# Side-chain changes in a helical minibinder against an RDL2-related protein

The target was a protein related to the mitochondrial thiosulfate sulfurtransferase RDL2 of Saccharomycodes ludwigii, possibly a single domain of it. Its binding site combined helical surfaces with neighbouring loops, and the binder was a 67-residue design with two helices.

Target sequence: MFTPKTIFKSSSQIKNSVLKLRLYTTNSNNNIKIPMAPTEYTFEKISKLIAHPHPGQVLVDVREPSELKNSGTIPGSLNIPYKSAPGSLNLPENEFKDLYSFDKPSKTNELIFYCAAGLRAKAAAELAQSFGYNKIGVYPGSMNEWLAKSGKIEKV

Starting binder: SSLRERMEELTKKLRKVFSEMRSILRRLQNPASEGEKERLEKELESYAKERERIKEEMREVIRLMRQ

In silico complex, binder last:
Amino acid sequence: MFTPKTIFKSSSQIKNSVLKLRLYTTNSNNNIKIPMAPTEYTFEKISKLIAHPHPGQVLVDVREPSELKNSGTIPGSLNIPYKSAPGSLNLPENEFKDLYSFDKPSKTNELIFYCAAGLRAKAAAELAQSFGYNKIGVYPGSMNEWLAKSGKIEKV
Amino acid sequence: SSLRERMEELTKKLRKVFSEMRSILRRLQNPASEGEKERLEKELESYAKERERIKEEMREVIRLMRQ
């Protein structure tokens, strides 16, 4: 018995092509949109986040590990160094896990980037958007502001 | 040292490609004509392919750095 496998289509082939183009031009929710500007976080918003952690929000310290050793980090942060490892979030999950002691953040999470003064954080945010993360925040004041305002520190 | 320089180069290229893609997406919100829309869609697809090529090369550089 032969089962016809040929799916022909004119409208479904057109639909698949349109969907493929939309995946290049949309976020992971299959909507066409311009990549959004990162949400800017203030000292106060970061302080509130630490006090009331949400599993969908991930703080990312993009400083080099020695900087964390010297100053500590904001409590609960992941360290994904921008300068030495800018492509980390582009790795497959298993390779990311091999490189880090934590799992690669899900594409459904909001990643909130900070560094010492904010510049690396903005660059890391752009790279993360290129790697398919569509919920992006930055803390422009970063560790310079955090330390100046006596923010809570996690020792590393 | 040459792997680090290569990674820096790839990072710069990727950020530029991303910037160009954002510009095209912005223009696609209100294209001047159907012809311009078609040109922009082709250009976007070309940049998207370049983005994926750069991303793959960045992964390979990381793998080499770990050896």

The binder's first helix initially lay along target Pro86, the helix from Ala123 to Phe131, and the loop bearing Ile34 and Pro35. Its second helix met target Phe131 and the stretch from Gly87 to Leu99.

All structures and effects on binding described here were computed, not measured. Each step altered the best design so far, called the reference, and was compared with it. Changed residues always belong to the binder.

## Step 1

Phe18 to Lys, Leu25 to Ala and Arg59 to Leu were made together. Phe18 had rested on target Pro35, Gln129 and Ser130, while Leu25 grazed target Ile34 and Pro35. Arg59 had hydrogen-bonded to target Asn90 and touched Leu91.

The variant was predicted to bind far worse and was discarded. It could not be placed reliably on the target. Losing the aromatic ring, the leucine's bulk or the hydrogen bond could each have contributed.

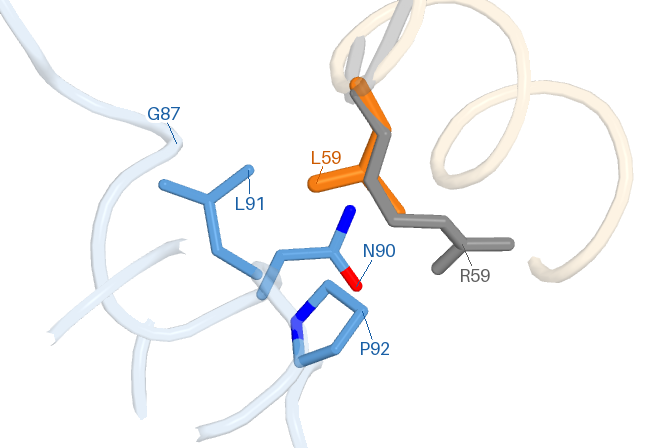
Arg59 to Leu, overlaid on the earlier pose near target Gly87, Asn90, Leu91 and Pro92, with the old side chain gray, the new one orange and target residues blue. Each close-up shows one of several predicted models, with close polar atoms joined by dashes; the text follows the consensus of the predictions, so the two can differ.

## Step 2

Leu14, which sat against target Leu127, Ser130 and Phe131, was changed to Arg. Predicted binding was far worse, so the starting design remained the reference. No dependable binding arrangement emerged, probably because this largely nonpolar patch offered no partner for a buried positive charge.

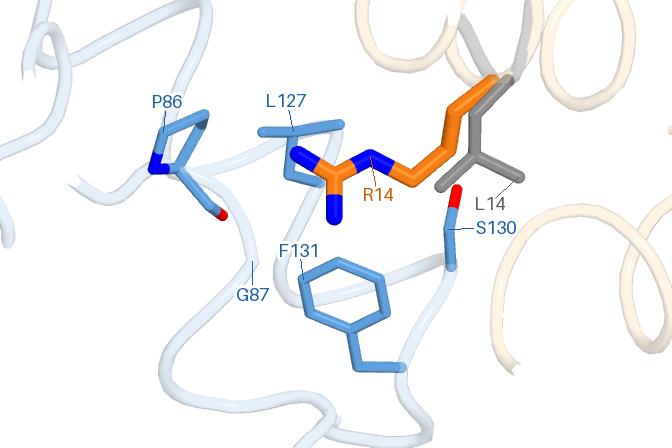
Leu14 to Arg, overlaid on the earlier pose near target Leu127, Ser130 and Phe131.

## Step 3

Leu14 to Ile, at the same patch, was combined with Glu20 to Arg and Ala48 to Gly, two positions without a lasting target contact. This design was predicted to bind better and became the reference.

Ile14 retained only target Phe131, and Arg20 and Gly48 stayed clear of the target. Elsewhere, binder Leu25 gained target Ile32 and binder Arg59 gained target Pro92, while binder Arg15 lost target Leu127. Isoleucine preserved the nonpolar character of position 14, but no single change could be credited.

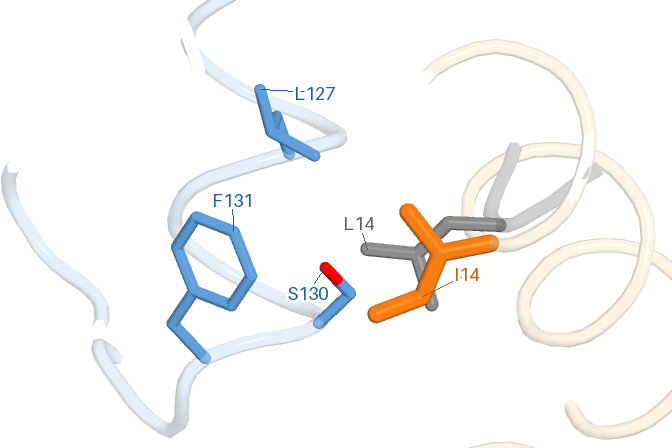
Leu14 to Ile beside target Leu127, Ser130 and Phe131.

## Step 4

This step made Arg15 to Met, Glu41 to Ile, Ile62 to Val and Arg66 to Asp. Arg15 had touched target Ala123 and formed a salt bridge with Glu126, whereas Glu41 had no regular partner. Ile62 had covered target Gly87 and Leu91, and Arg66 had reached target Asp98 and Leu99.

The combination was predicted to bind far worse and was dropped. Its position on the target was uncertain. Asp66 may have been repelled by target Asp98, and valine may have covered less surface, but neither effect was isolated.

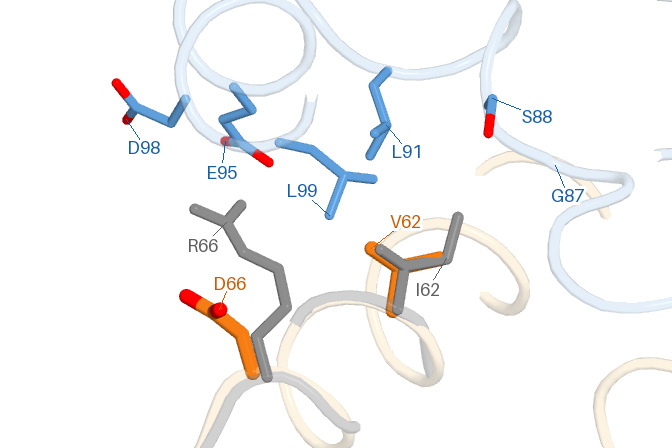
Ile62 to Val and Arg66 to Asp, overlaid on the earlier pose near target Gly87, Leu91, Asp98 and Leu99.

## Step 5

Arg15, still touching target Ala123 and paired with Glu126, was changed to Leu. The resulting design was predicted to bind better and replaced the reference.

Leu15 settled against target Glu126 and Leu127, and binder Arg22 took over the salt bridge to Glu126. The gain probably came from adding nonpolar contact while a neighbour on the same helix continued to satisfy the target's charge.

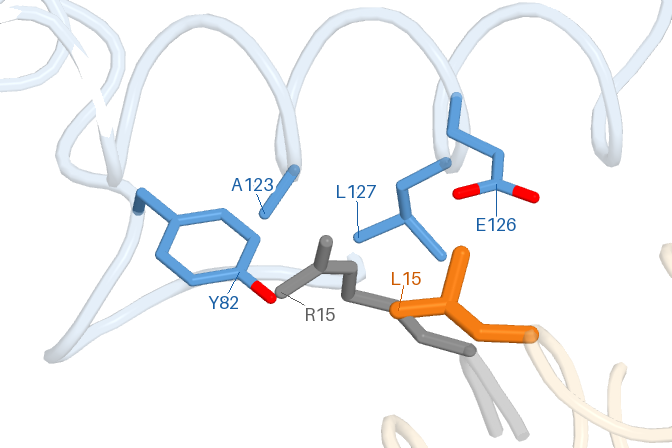
Arg15 to Leu among target Tyr82, Ala123, Glu126 and Leu127.

## Step 6

Arg22, which lay on target Pro35 and now paired with Glu126, was changed to Phe. The variant was predicted to bind worse and was not kept.

The binder moved, with Phe22 spreading along the target loop from Ile32 to Pro35 and binder Phe18 exchanging target Pro35 for Ile32. The broader loop contact apparently did not repay the lost salt bridge.

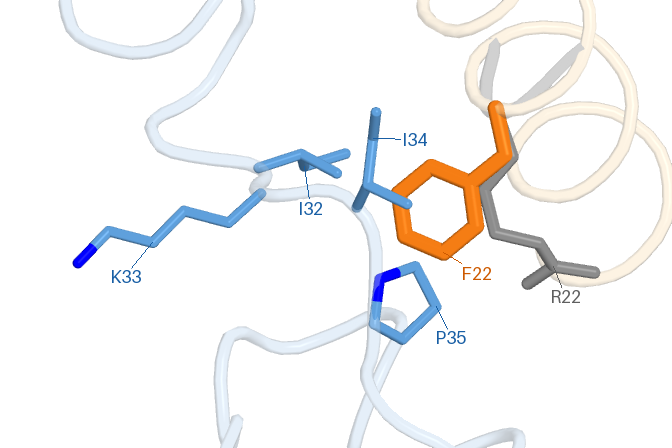
Arg22 to Phe beside target Ile32, Lys33, Ile34 and Pro35, with the old binder overlaid on the new pose.

## Step 7

Leu25, in contact with target Ile32 and Ile34, was changed to Glu. Binding was predicted to be far worse, and the reference stood. The model found no convincing complex, plausibly because a carboxylate would have to shed water beside these isoleucines without gaining a polar partner.

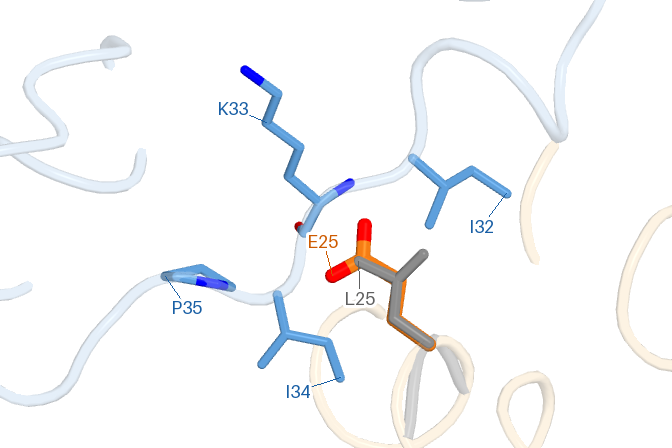
Leu25 to Glu, overlaid on the earlier pose near target Ile32, Lys33, Ile34 and Pro35.

## Step 8

Gln29 to Tyr accompanied Glu41 to Leu, Leu44 to Glu and Glu45 to Met. Gln29 had leaned on target Ile34 and Glu41 had brushed target Asn29; the other two had no persistent contact.

This set was predicted to bind far worse and was rejected. The binder was repositioned, none of the new side chains engaged the target consistently, and binder Arg66 lost target Asp98. The lost contacts may have mattered, though they hardly explained so large a decline.

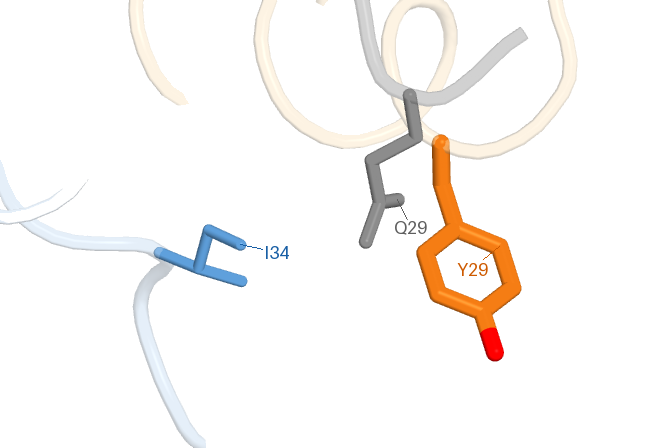
Gln29 to Tyr near target Ile34.

## Step 9

The changes were Arg22 to Met, Leu25 to Tyr, Glu45 to Pro and Ile62 to Val. Arg22 had engaged target Pro35 and Glu126, Leu25 target Ile32 and Ile34, and Ile62 target Gly87 and Leu91. Glu45 had been free of the target.

Predicted binding was again far worse, leaving the reference in place. In an altered pose, Met22 kept target Pro35 without the salt bridge, Tyr25 met target Tyr24 and Ile34, and Val62 kept only target Leu91. Pro45 made no contact but may have distorted the second helix, so several causes were possible.

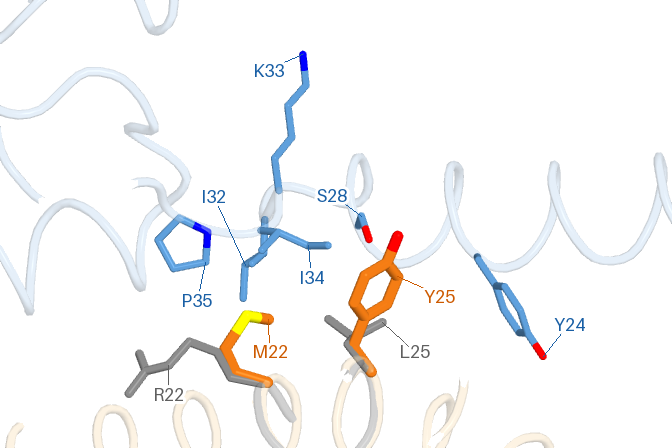
Leu25 to Tyr and Arg22 to Met near target Tyr24, Ile32, Ile34 and Pro35, with the old binder overlaid on the new pose.

## Step 10

Thr11 to His was combined with Lys37 to Ser, Glu41 to His and Arg63 to Asn. Thr11 had touched target Tyr82 and Leu127, and Arg63 had formed a salt bridge with target Glu95. Glu41 only skimmed target Asn29, and Lys37 had no stable partner.

The variant, predicted to bind far worse, was set aside. It had no trustworthy placement. Crowding by the histidine ring at position 11 and loss of the Glu95 pairing were both plausible causes.

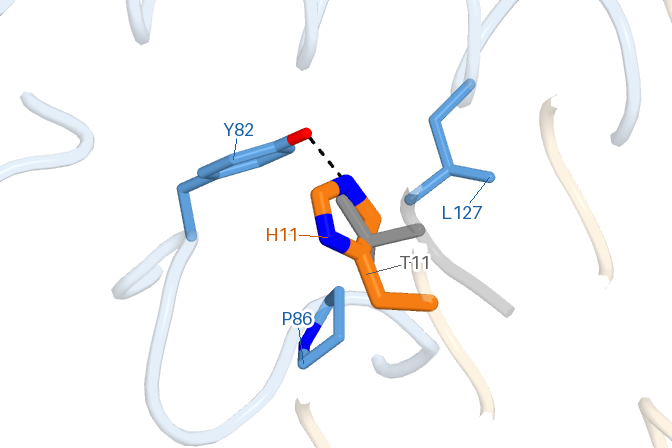
Thr11 to His near target Tyr82, Pro86 and Leu127.

## Step 11

Leu15 to Met, Leu25 to Arg and Glu52 to Ser were tried together. Leu15 had lain against target Glu126 and Leu127, and Leu25 against target Ile32 and Ile34; Glu52 had no sustained contact.

This design was also predicted to bind far worse and was abandoned. The complex was poorly defined. As in step 7, a charge at position 25 may have been unsuited to the isoleucines, although the other changes could have contributed.

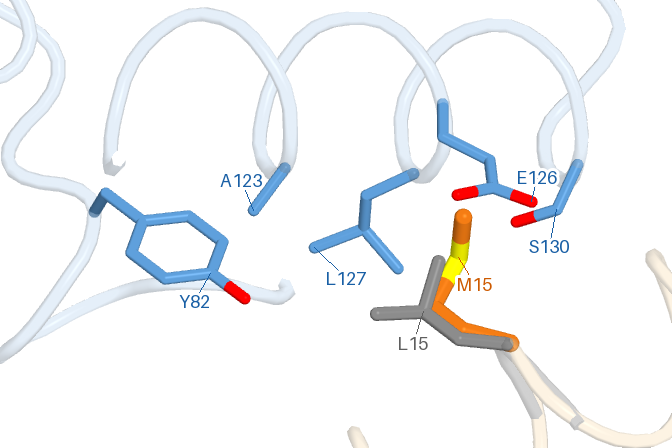
Leu15 to Met, overlaid on the earlier pose near target Ala123, Glu126 and Leu127.

## Step 12

Met58, which rested on target Phe131, was changed to Ala. This alone made predicted binding far worse, and the reference was retained. No reliable pose was obtained. Alanine was probably too short to cover the aromatic ring, leaving a gap where both binder helices met the target.

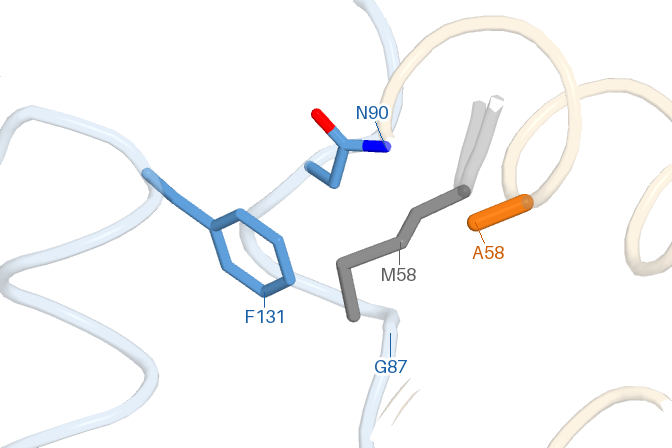
Met58 to Ala near target Gly87, Asn90 and Phe131.

## Step 13

This step combined Arg22 to Lys, Leu25 to Tyr, Glu52 to Asp and Lys55 to Trp. Arg22 had contacted target Pro35 and Glu126, Leu25 target Ile32 and Ile34, and Glu52 nothing consistently. Lys55 had lain against target Asn90 and Phe131, with a backbone hydrogen bond to Asn90.

The design was predicted to bind far worse and was not carried forward. It could not be docked with confidence. Lysine preserved the charge at position 22, making the bulky rings at 25 and 55 the likelier, though unproven, causes.

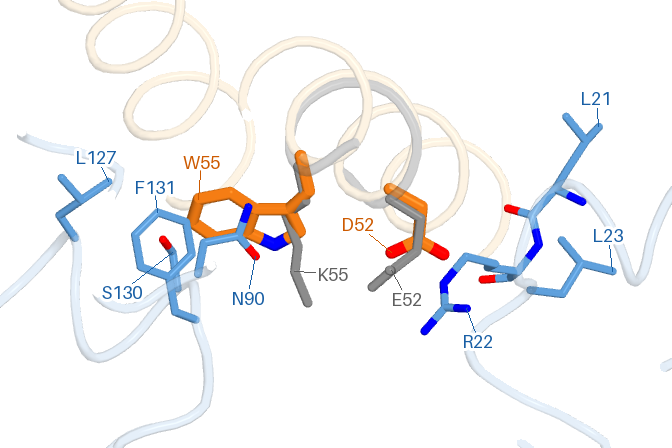
Lys55 to Trp and Glu52 to Asp, overlaid on the earlier pose near target Leu21, Asn90 and Phe131.

## Step 14

Glu41, in marginal contact with target Asn29, was changed to Tyr. The variant was predicted to bind about as well as the reference, which stayed. Tyr41 reached target Leu21 and Ile32, suggesting that extra contact at this edge of the site was tolerated but of little value.

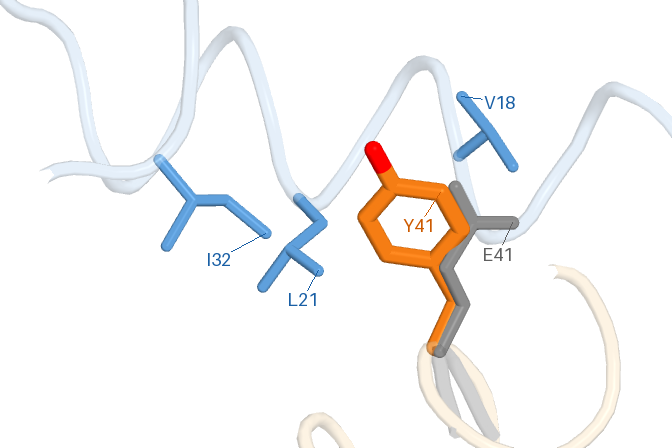
Glu41 to Tyr near target Val18, Leu21 and Ile32, with the old binder overlaid on the new pose.

## Step 15

Thr11 to Val, Arg22 to Lys, Glu45 to Ala and Arg51 to Leu were made together. Thr11 had touched target Tyr82 and Leu127, and Arg22 had engaged target Pro35 and Glu126. Glu45 had no regular contact, and Arg51 just reached target Ser130.

The combination was predicted to bind better and became the reference. With the binder reseated, Val11 lay on target Pro86, and Lys22 kept both Pro35 and the Glu126 salt bridge. Ala45 grazed target Ser17 and Leu21, while Leu51 still only brushed Ser130. Binder Ile14 gained target Ser130, binder Phe18 exchanged target Pro35 for Glu126, and binder Arg66 lost target Asp98. A more nonpolar face with the charge pair intact may have helped, but the individual contributions were unresolved.

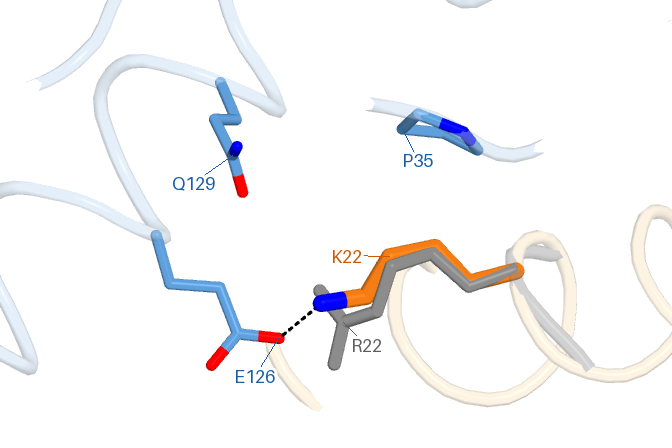
Arg22 to Lys near target Pro35, Glu126 and Gln129, with the old binder overlaid on the new pose.

## Step 16

Leu44, which now contacted target Leu21, was changed to Pro. Binding was predicted to be worse, and the change was discarded.

Pro44 lost that contact, and the binder's seating altered. Binder Leu28 reached target Leu21 instead, binder Phe18 regained target Pro35, and binder Arg26 lost target Ile34. Proline, which cannot donate a helical hydrogen bond, probably disturbed the helix as well as removing a nonpolar contact.

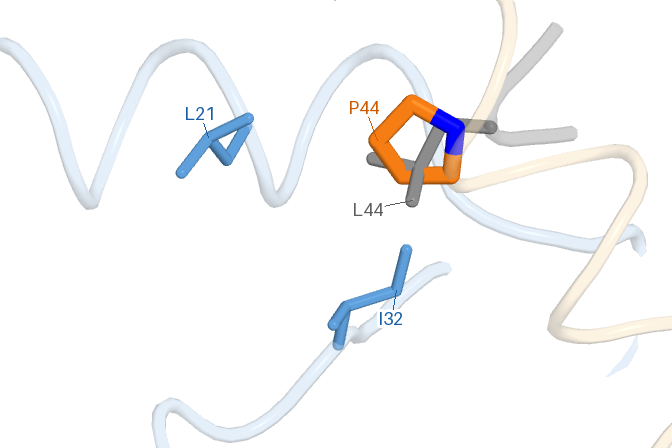
Leu44 to Pro near target Leu21 and Ile32.

## Step 17

Arg26, which leaned on target Ile34, was changed to Ala. Predicted binding was essentially unchanged, and the reference was kept. The contact disappeared and the binder moved, so this arginine appeared to contribute little.

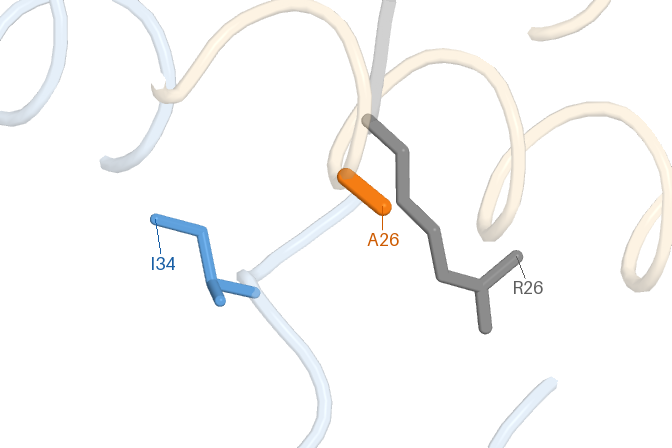
Arg26 to Ala near target Ile34.

## Step 18

Glu57, which had no lasting target contact, was changed to Tyr. The variant was predicted to bind about equally well and was not adopted. Tyr57 likewise stayed off the target, consistent with a position outside the interface.

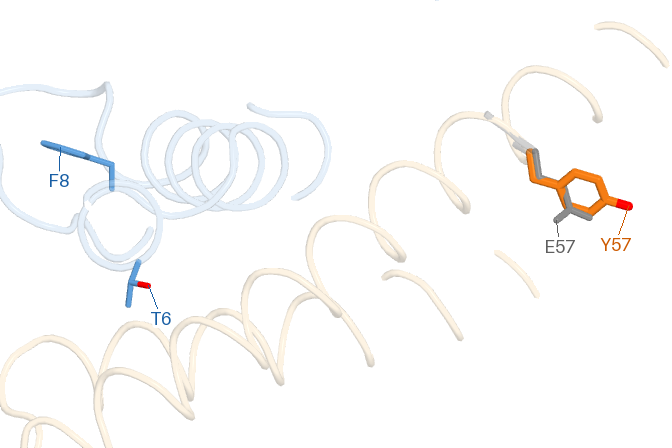
Glu57 to Tyr with target Thr6 and Phe8.

## The final design and the target's preferences

The best design was that of step 15, which also carried the changes from steps 3 and 5. It was predicted to bind far better than the starting design, with a confidently modelled interface.

Final binder: SSLRERMEELVKKILKVFSRMKSILRRLQNPASEGEKERLEKELASYGKELERIKEEMREVIRLMRQ

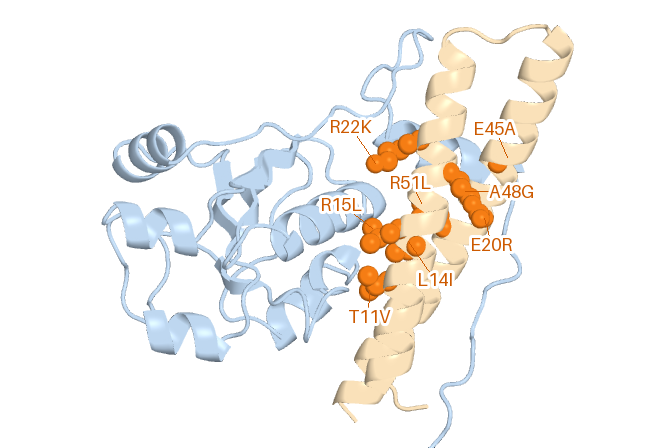
The final complex, with the target pale blue, the binder pale orange and side chains that differ from the start as orange spheres.

The predictions favored a nonpolar centre over target Leu127, Ser130 and Phe131. This called for an aliphatic side chain at binder position 14, leucine at 15 and a long nonpolar residue such as methionine at 58. Binder Leu25 suited the target loop around Pro35, and Leu44 suited target Leu21. Binder Val11 on target Pro86, Phe18 on Gln129 and Ser130, and Ile62 on Gly87 and Leu91 extended this surface, although none was tested alone.

Around the centre, the predictions favored a positive side chain at binder position 22, paired with target Glu126. The final design also had binder Lys55 and Arg59 hydrogen-bonded to target Asn90, binder Arg63 paired with target Glu95, and binder Glu52 with target Lys20, though their separate importance was not established. Binder positions 26, 41 and 57 each accepted a single change with little predicted effect.

The clearest things to avoid, according to the predictions, were charge at binder positions 14 and 25, truncation at 58, proline at 44, and trading the charge at 22 for an aromatic ring.